The target is a blue (type 1) copper domain-containing protein from an Anaerolineae bacterium.

Target sequence: MMLNRRELLAMIGIGVGGLVTGCGTSREPNYTVVIRNAAVFDPATLVVPVGSVVAWHNRADRVHTITADPAQAQLPARVILPPGVTPFDSGNVFAGERWVYRFETPGTYVYFCRYHELDEMLGAITVVA

Starting minibinder: SPGYPEIDYDEFVEAVLDDDDDDDDNDPETIAEKMARAIATARAHPGLNDAQIITIVILIHRRLVRA

Predicted complex (target, then binder):
Amino acid sequence: MMLNRRELLAMIGIGVGGLVTGCGTSREPNYTVVIRNAAVFDPATLVVPVGSVVAWHNRADRVHTITADPAQAQLPARVILPPGVTPFDSGNVFAGERWVYRFETPGTYVYFCRYHELDEMLGAITVVA
Amino acid sequence: SPGYPEIDYDEFVEAVLDDDDDDDDNDPETIAEKMARAIATARAHPGLNDAQIITIVILIHRRLVRA
Repeated sequence: MMLNRRELLAMIGIGVGGLVTGCGTSREPNYTVVIRNAAVFDPATLVVPVGSVVAWHNRADRVHTITADPAQAQLPARVILPPGVTPFDSGNVFAGERWVYRFETPGTYVYFCRYHELDEMLGAITVVA
Repeated sequence: SPGYPEIDYDEFVEAVLDDDDDDDDNDPETIAEKMARAIATARAHPGLNDAQIITIVILIHRRLVRA
């Protein structure tokens, strides 16, 4: 175990090297969704411009996911992706961690937490050009 | 006031969709722009919870992509 989480996040650089807004750093998201102990995404809905970076901060005390993938859903009809967008899944986002995603394709996304799908832990983001 | 509003989802969806027929001051709205307005309308409606709003989003999106 030679790399810690901070070194891995820097090496992965999701959006870091390719996301440059203003100050030349890409680690600052444009929008934040908080995951709360009630197993909800807060806010549950967002409207963002194309190119926006959204961060999910898990401020709950349990693990959650951000999953926009009908193949992983028990109720696939609830999941929405714009045409041509590759389904995504954060994997486990542990308590106190965050996950980021850049929305480059306009359209509506409806996502869920895999552990709380049947509790209707859902979110929606509409990306406008 | 407390309590769930009784929502006829079909009527709500139709009302949202009809509103864009008269607004031709600009280019016609894209599907994403219509969805953004639908979300704003649903969030402004008193008494809707997040699950109901997401249901409305799903239903409106289905209508827009099937048209």

Every structure and outcome here came from computational prediction, and none was measured in a lab.

Trial 1 made the binder mutations R43K+T55R, and predicted affinity rose. On helix 2, K43 kept the arginine's hydrogen bonds to target T45. On helix 3, T55 had made no steady contact, whereas the long, positive R55 formed a salt bridge with target E120. That bridge probably outweighed binder H61 losing contact with target T108, though neither mutation was tested alone. Both entered the working design.

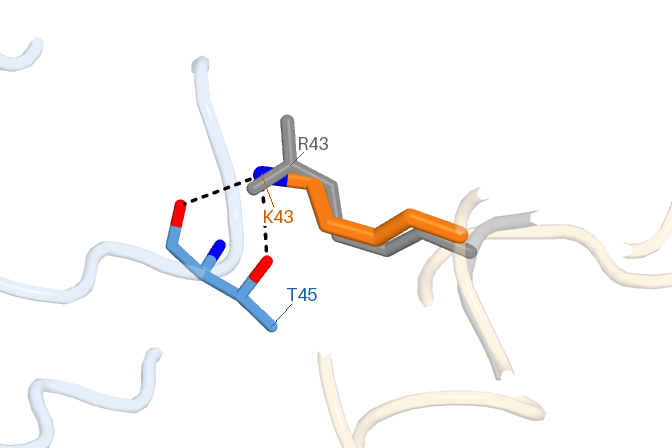
R43K beside target T45, with the old side chain gray, the new one orange and the target blue. Here and below, any dashes link polar atoms that lie close in one sampled model; the text follows the consensus of the predictions, so the two can differ.

In trial 2, I39H+I54M sent computed binding sharply down. H39 kept isoleucine's contact with target V47, reached A124 and hydrogen-bonded to T126. M54 still lay against target L122, G123 and A124, but traded A44 for T45. The binder shifted, pulling its A36 off target V47 and its I58 off R78 and I80. The new bonds apparently could not repay that lost packing, and the pair was dropped.

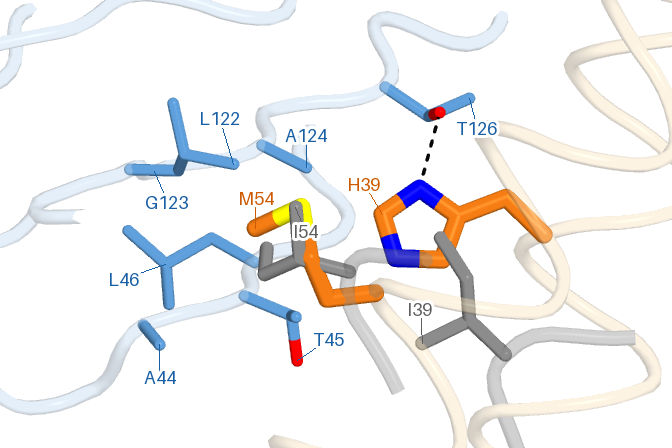
I39H+I54M with target A44, T45, L46, L122, G123, A124 and T126.

Trial 3 tested I54M alone, and predicted affinity fell steeply. The branched isoleucine had covered target A44, L122, G123 and A124; with the more flexible methionine, the binder had no reliable placement. At this stage, the interface seemed to depend on that snug fit, so I54 stayed.

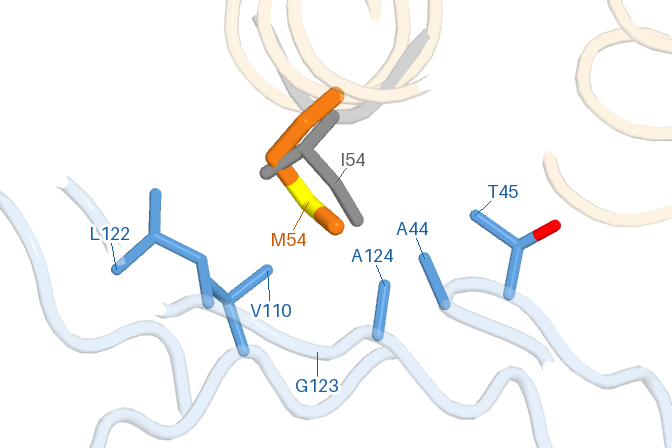
I54M with target A44, T45, V110, L122, G123 and A124.

Trial 4, E33Q+R55Y, was expected to hurt binding. Binder residue 33 only grazed target V128 in either form. Tyrosine at 55, lacking arginine's charge, lost the salt bridge to target E120 and found no steady partner. This was the likelier cause, despite a new contact between binder A32 and target V128. Neither mutation was kept.

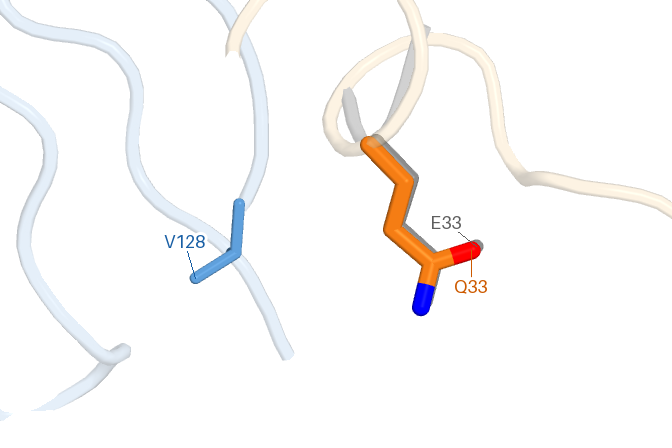
E33Q near target V128.

With E33R+A36V in trial 5, computed binding went down. On helix 2, R33 lost the faint touch on target V128, while V36 met target V47 just as alanine had. Binder I39 and H61 even gained target T45 and T108, respectively, so the contacts did not explain the decline. The pair was discarded.

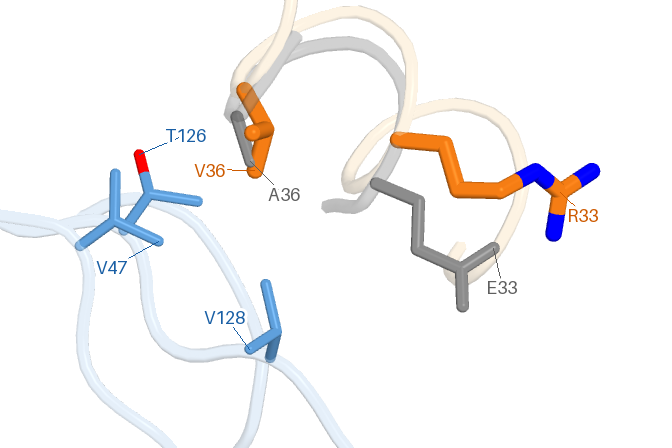
E33R+A36V with target V47, T126 and V128.

Trial 6 introduced D50I, and predicted affinity fell a long way. Aspartate had rested against target A44, but isoleucine left no dependable binding arrangement. A branched hydrophobic group may be ill suited to this spot beside a target loop. D50 remained.

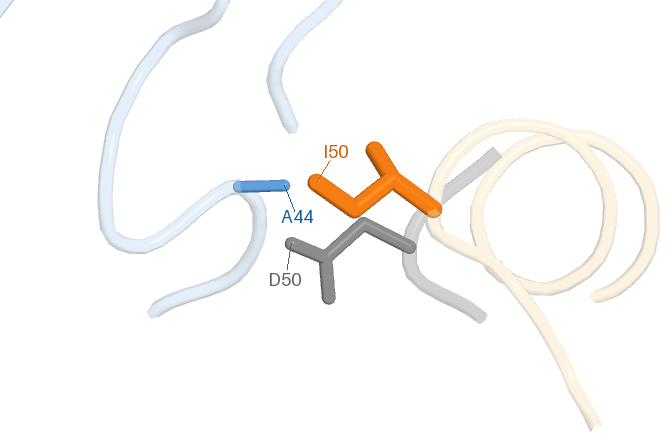
D50I beside target A44.

Trial 7 tried A51K, and computed binding went up. The alanine on helix 3 had no steady partner, whereas lysine lay against target E120 and hydrogen-bonded to the backbone of D119. Its length and positive charge plausibly suited this acidic loop, already engaged by binder R55. K51 joined the working design.

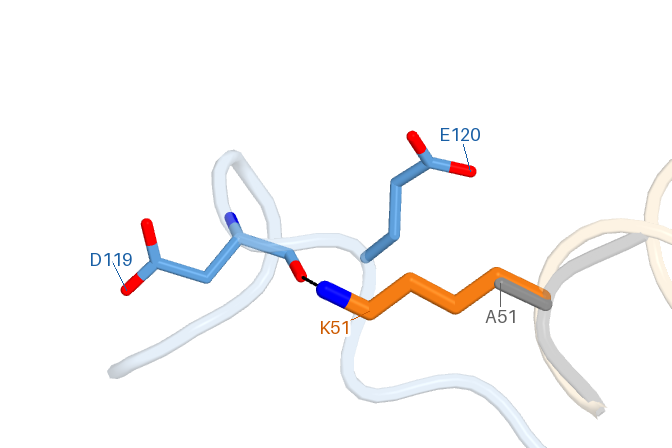
A51K with target D119 and E120.

In trial 8, P28N+I54M left predicted affinity about level. Binder residue 28 made no steady contact either way. M54 kept all of isoleucine's partners and added target V110. Helix 2 gained some contacts and lost others, including those of I39 with target V47 and K43 with the T45 backbone. These exchanges may have cancelled out, and the working design stood.

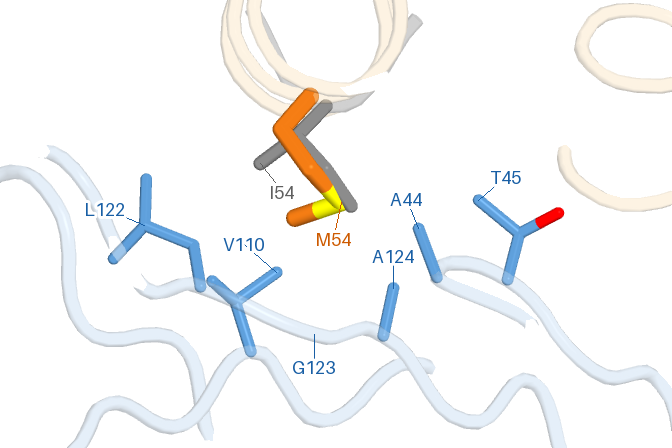
I54M with target A44, T45, V110, L122, G123 and A124.

Trial 9 isolated P28N, and computed binding was essentially unchanged. Neither proline nor asparagine engaged the target steadily, which probably explained the indifference. P28 was retained.

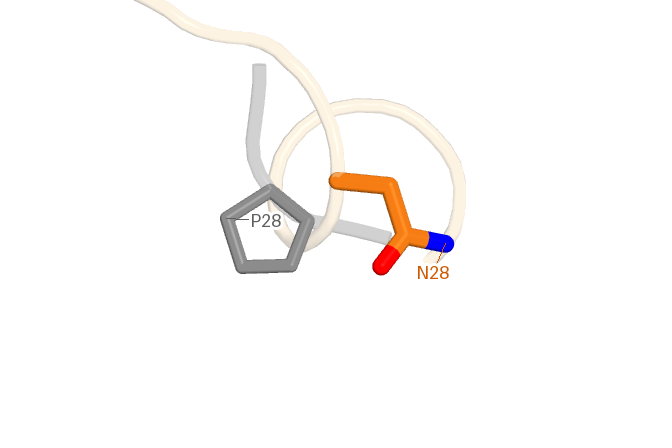
P28N, with no target residue close enough to draw.

For K51N+I54Y in trial 10, predicted affinity fell heavily. The shorter, neutral N51 lost lysine's hold on target D119 and E120. Y54 still met target A44 and hydrogen-bonded to the backbones of E120 and L122, but gave up the packing on L122, G123 and A124 as the binder took a different position. Either the ring's bulk or the missing lysine could have been responsible, and both mutations were rejected.

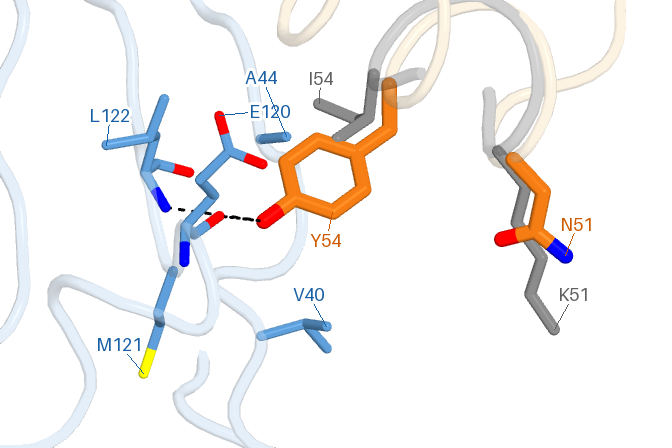
K51N+I54Y with target V40, A44, E120, M121 and L122, the old binder laid onto the new pose.

Trial 11, A36F+R55K, was expected to hurt binding badly. F36 still touched target V47, but binder I39 lost that contact and binder M35 moved from target T126 to T108, suggesting crowding by the ring. K55 failed to keep the bridge to target E120, so positive charge alone seemed insufficient without arginine's reach and forked tip. The two effects could not be separated, and neither mutation survived.

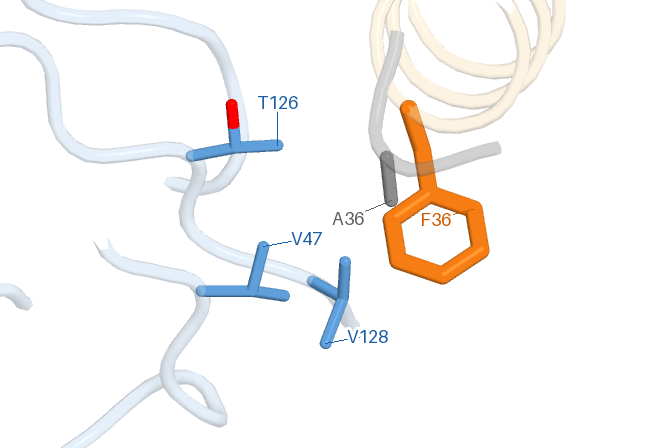
A36F with target V47, T126 and V128.

Trial 12 combined D50E+I53L, and computed binding went far down. The longer E50 added a hydrogen bond to the backbone of target A44, while residue 53 only brushed target T45, as before. Helix 3 gained contacts with T45 and T108, but binder M35, A36 and K51 lost their packing on target T126, V47 and E120, respectively. The binder may have been nudged out of its best fit, and the pair was set aside.

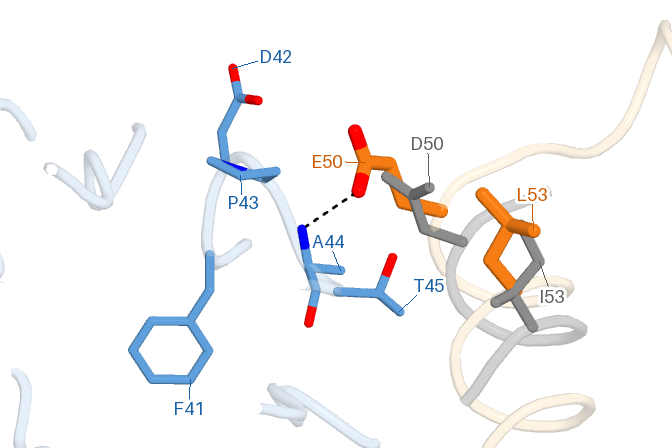
D50E+I53L with target F41, D42, P43, A44 and T45.

Trial 13 returned to I54M alone, and predicted affinity held roughly steady. Methionine again added target V110, while helix 2 traded away contacts with T126, V47 and the T45 backbone. The only sequence difference from trial 3 was K51, whose extra anchor may have made methionine tolerable. With nothing gained, I54 stayed.

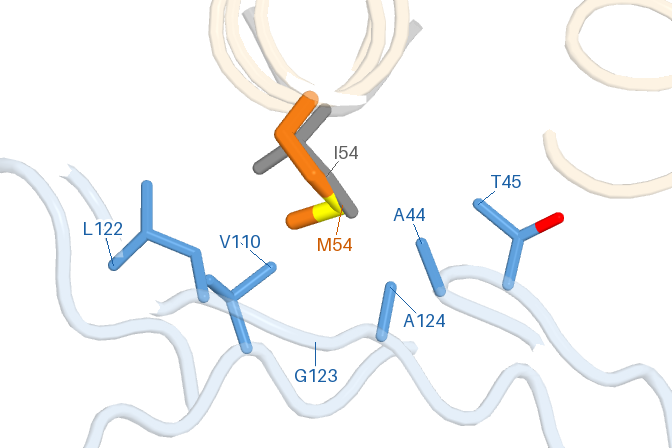
I54M with target A44, T45, V110, L122, G123 and A124.

Trial 14, E29I+R37K, was expected to help binding. E29 had made no steady contact, but the nonpolar I29 settled against target P106 and A129. Binder P28, A32 and M35 also gained target P83, G107 and T108, respectively, although binder R62 lost a hydrogen bond to the target's A77 backbone. Residue 37 had no steady partner in either form, so closer seating of the start of helix 2 was the likely benefit, without proof of which mutation caused it. Both were carried into the working design.

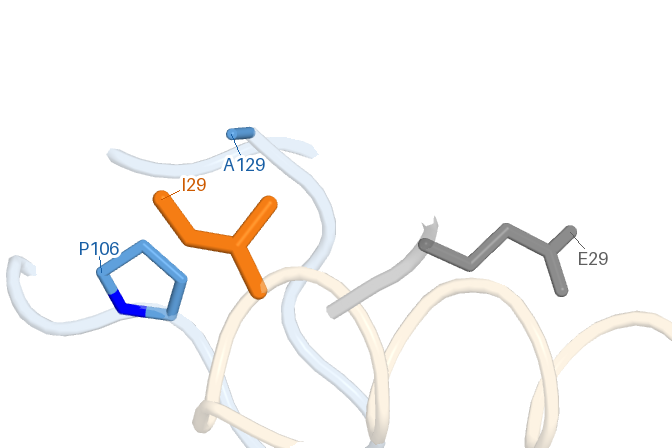
E29I with target P106 and A129, the old binder laid onto the new pose.

With I54M+I58L in trial 15, predicted affinity fell drastically. The binder docked differently: residue 54 left its usual patch for target P49 and V128, and residue 58 left R78 and V110 for V47. Replacing both branched isoleucines may have spoiled the shape of helix 3's binding face, though I58L was never tested alone. Both isoleucines remained.

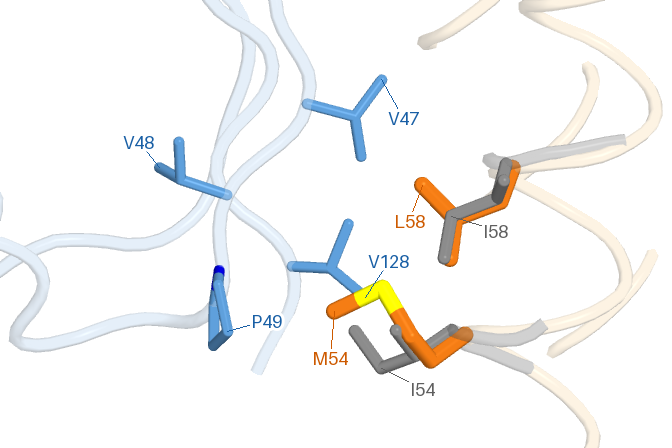
I54M+I58L with target V47, V48, P49 and V128, the old binder laid onto the new pose.

Trial 16 made I29T, and computed binding scarcely moved. The smaller threonine only skimmed target P106 and A129, suggesting that isoleucine's packing there was not essential, and that removing the glutamate may have mattered in trial 14. I29 was kept.

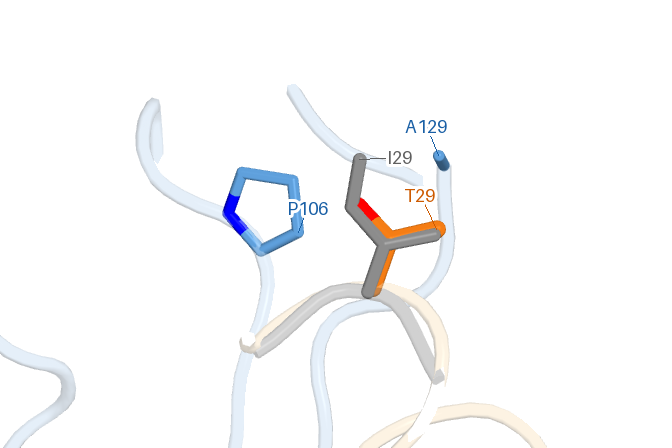
I29T with target P106 and A129.

The best design overall came from trial 14 and carried E29I+R37K+R43K+A51K+T55R. Its interface was confidently modelled, and its predicted affinity was far above the starting design's.

Final sequence: SPGYPEIDYDEFVEAVLDDDDDDDDNDPITIAEKMAKAIATAKAHPGLNDKQIIRIVILIHRRLVRA

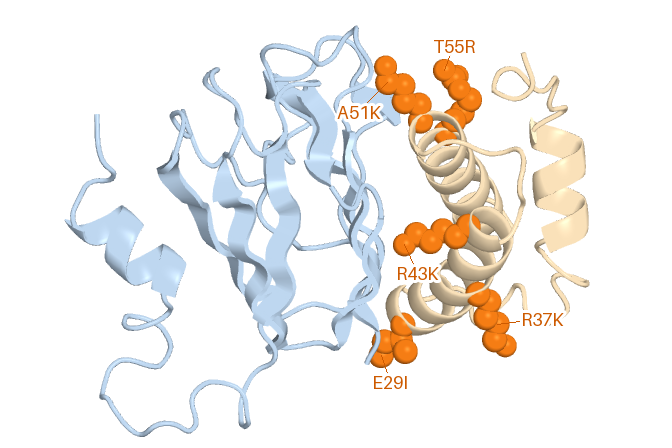
The final complex, with the target pale blue, the binder pale orange and side chains that differ from the start as orange spheres.

Taken together, the predictions favored a binder with a fitted hydrophobic face and positive charges beside it. On helix 3, they favored isoleucine at 54 against target A44 and L122 to A124, isoleucine at 58 against R78 and V110, and aspartate at 50 beside A44. The target's acidic D119 and E120 loop was best served by lysine at 51 and arginine at 55. On helix 2, they favored a small alanine at 36 against target V47, a hydrogen-bond donor at 43 for T45, and an uncharged isoleucine or threonine at 29 near P106 and A129.

The predictions argued against isoleucine at 50 and, less firmly because these came in pairs, against glutamate at 50, larger residues at 36, histidine at 39, tyrosine at 54, leucine at 58, or giving up K51 or R55. Methionine at 54 was neutral at best, and extra hydrogen bonds brought no predicted benefit when established packing was lost.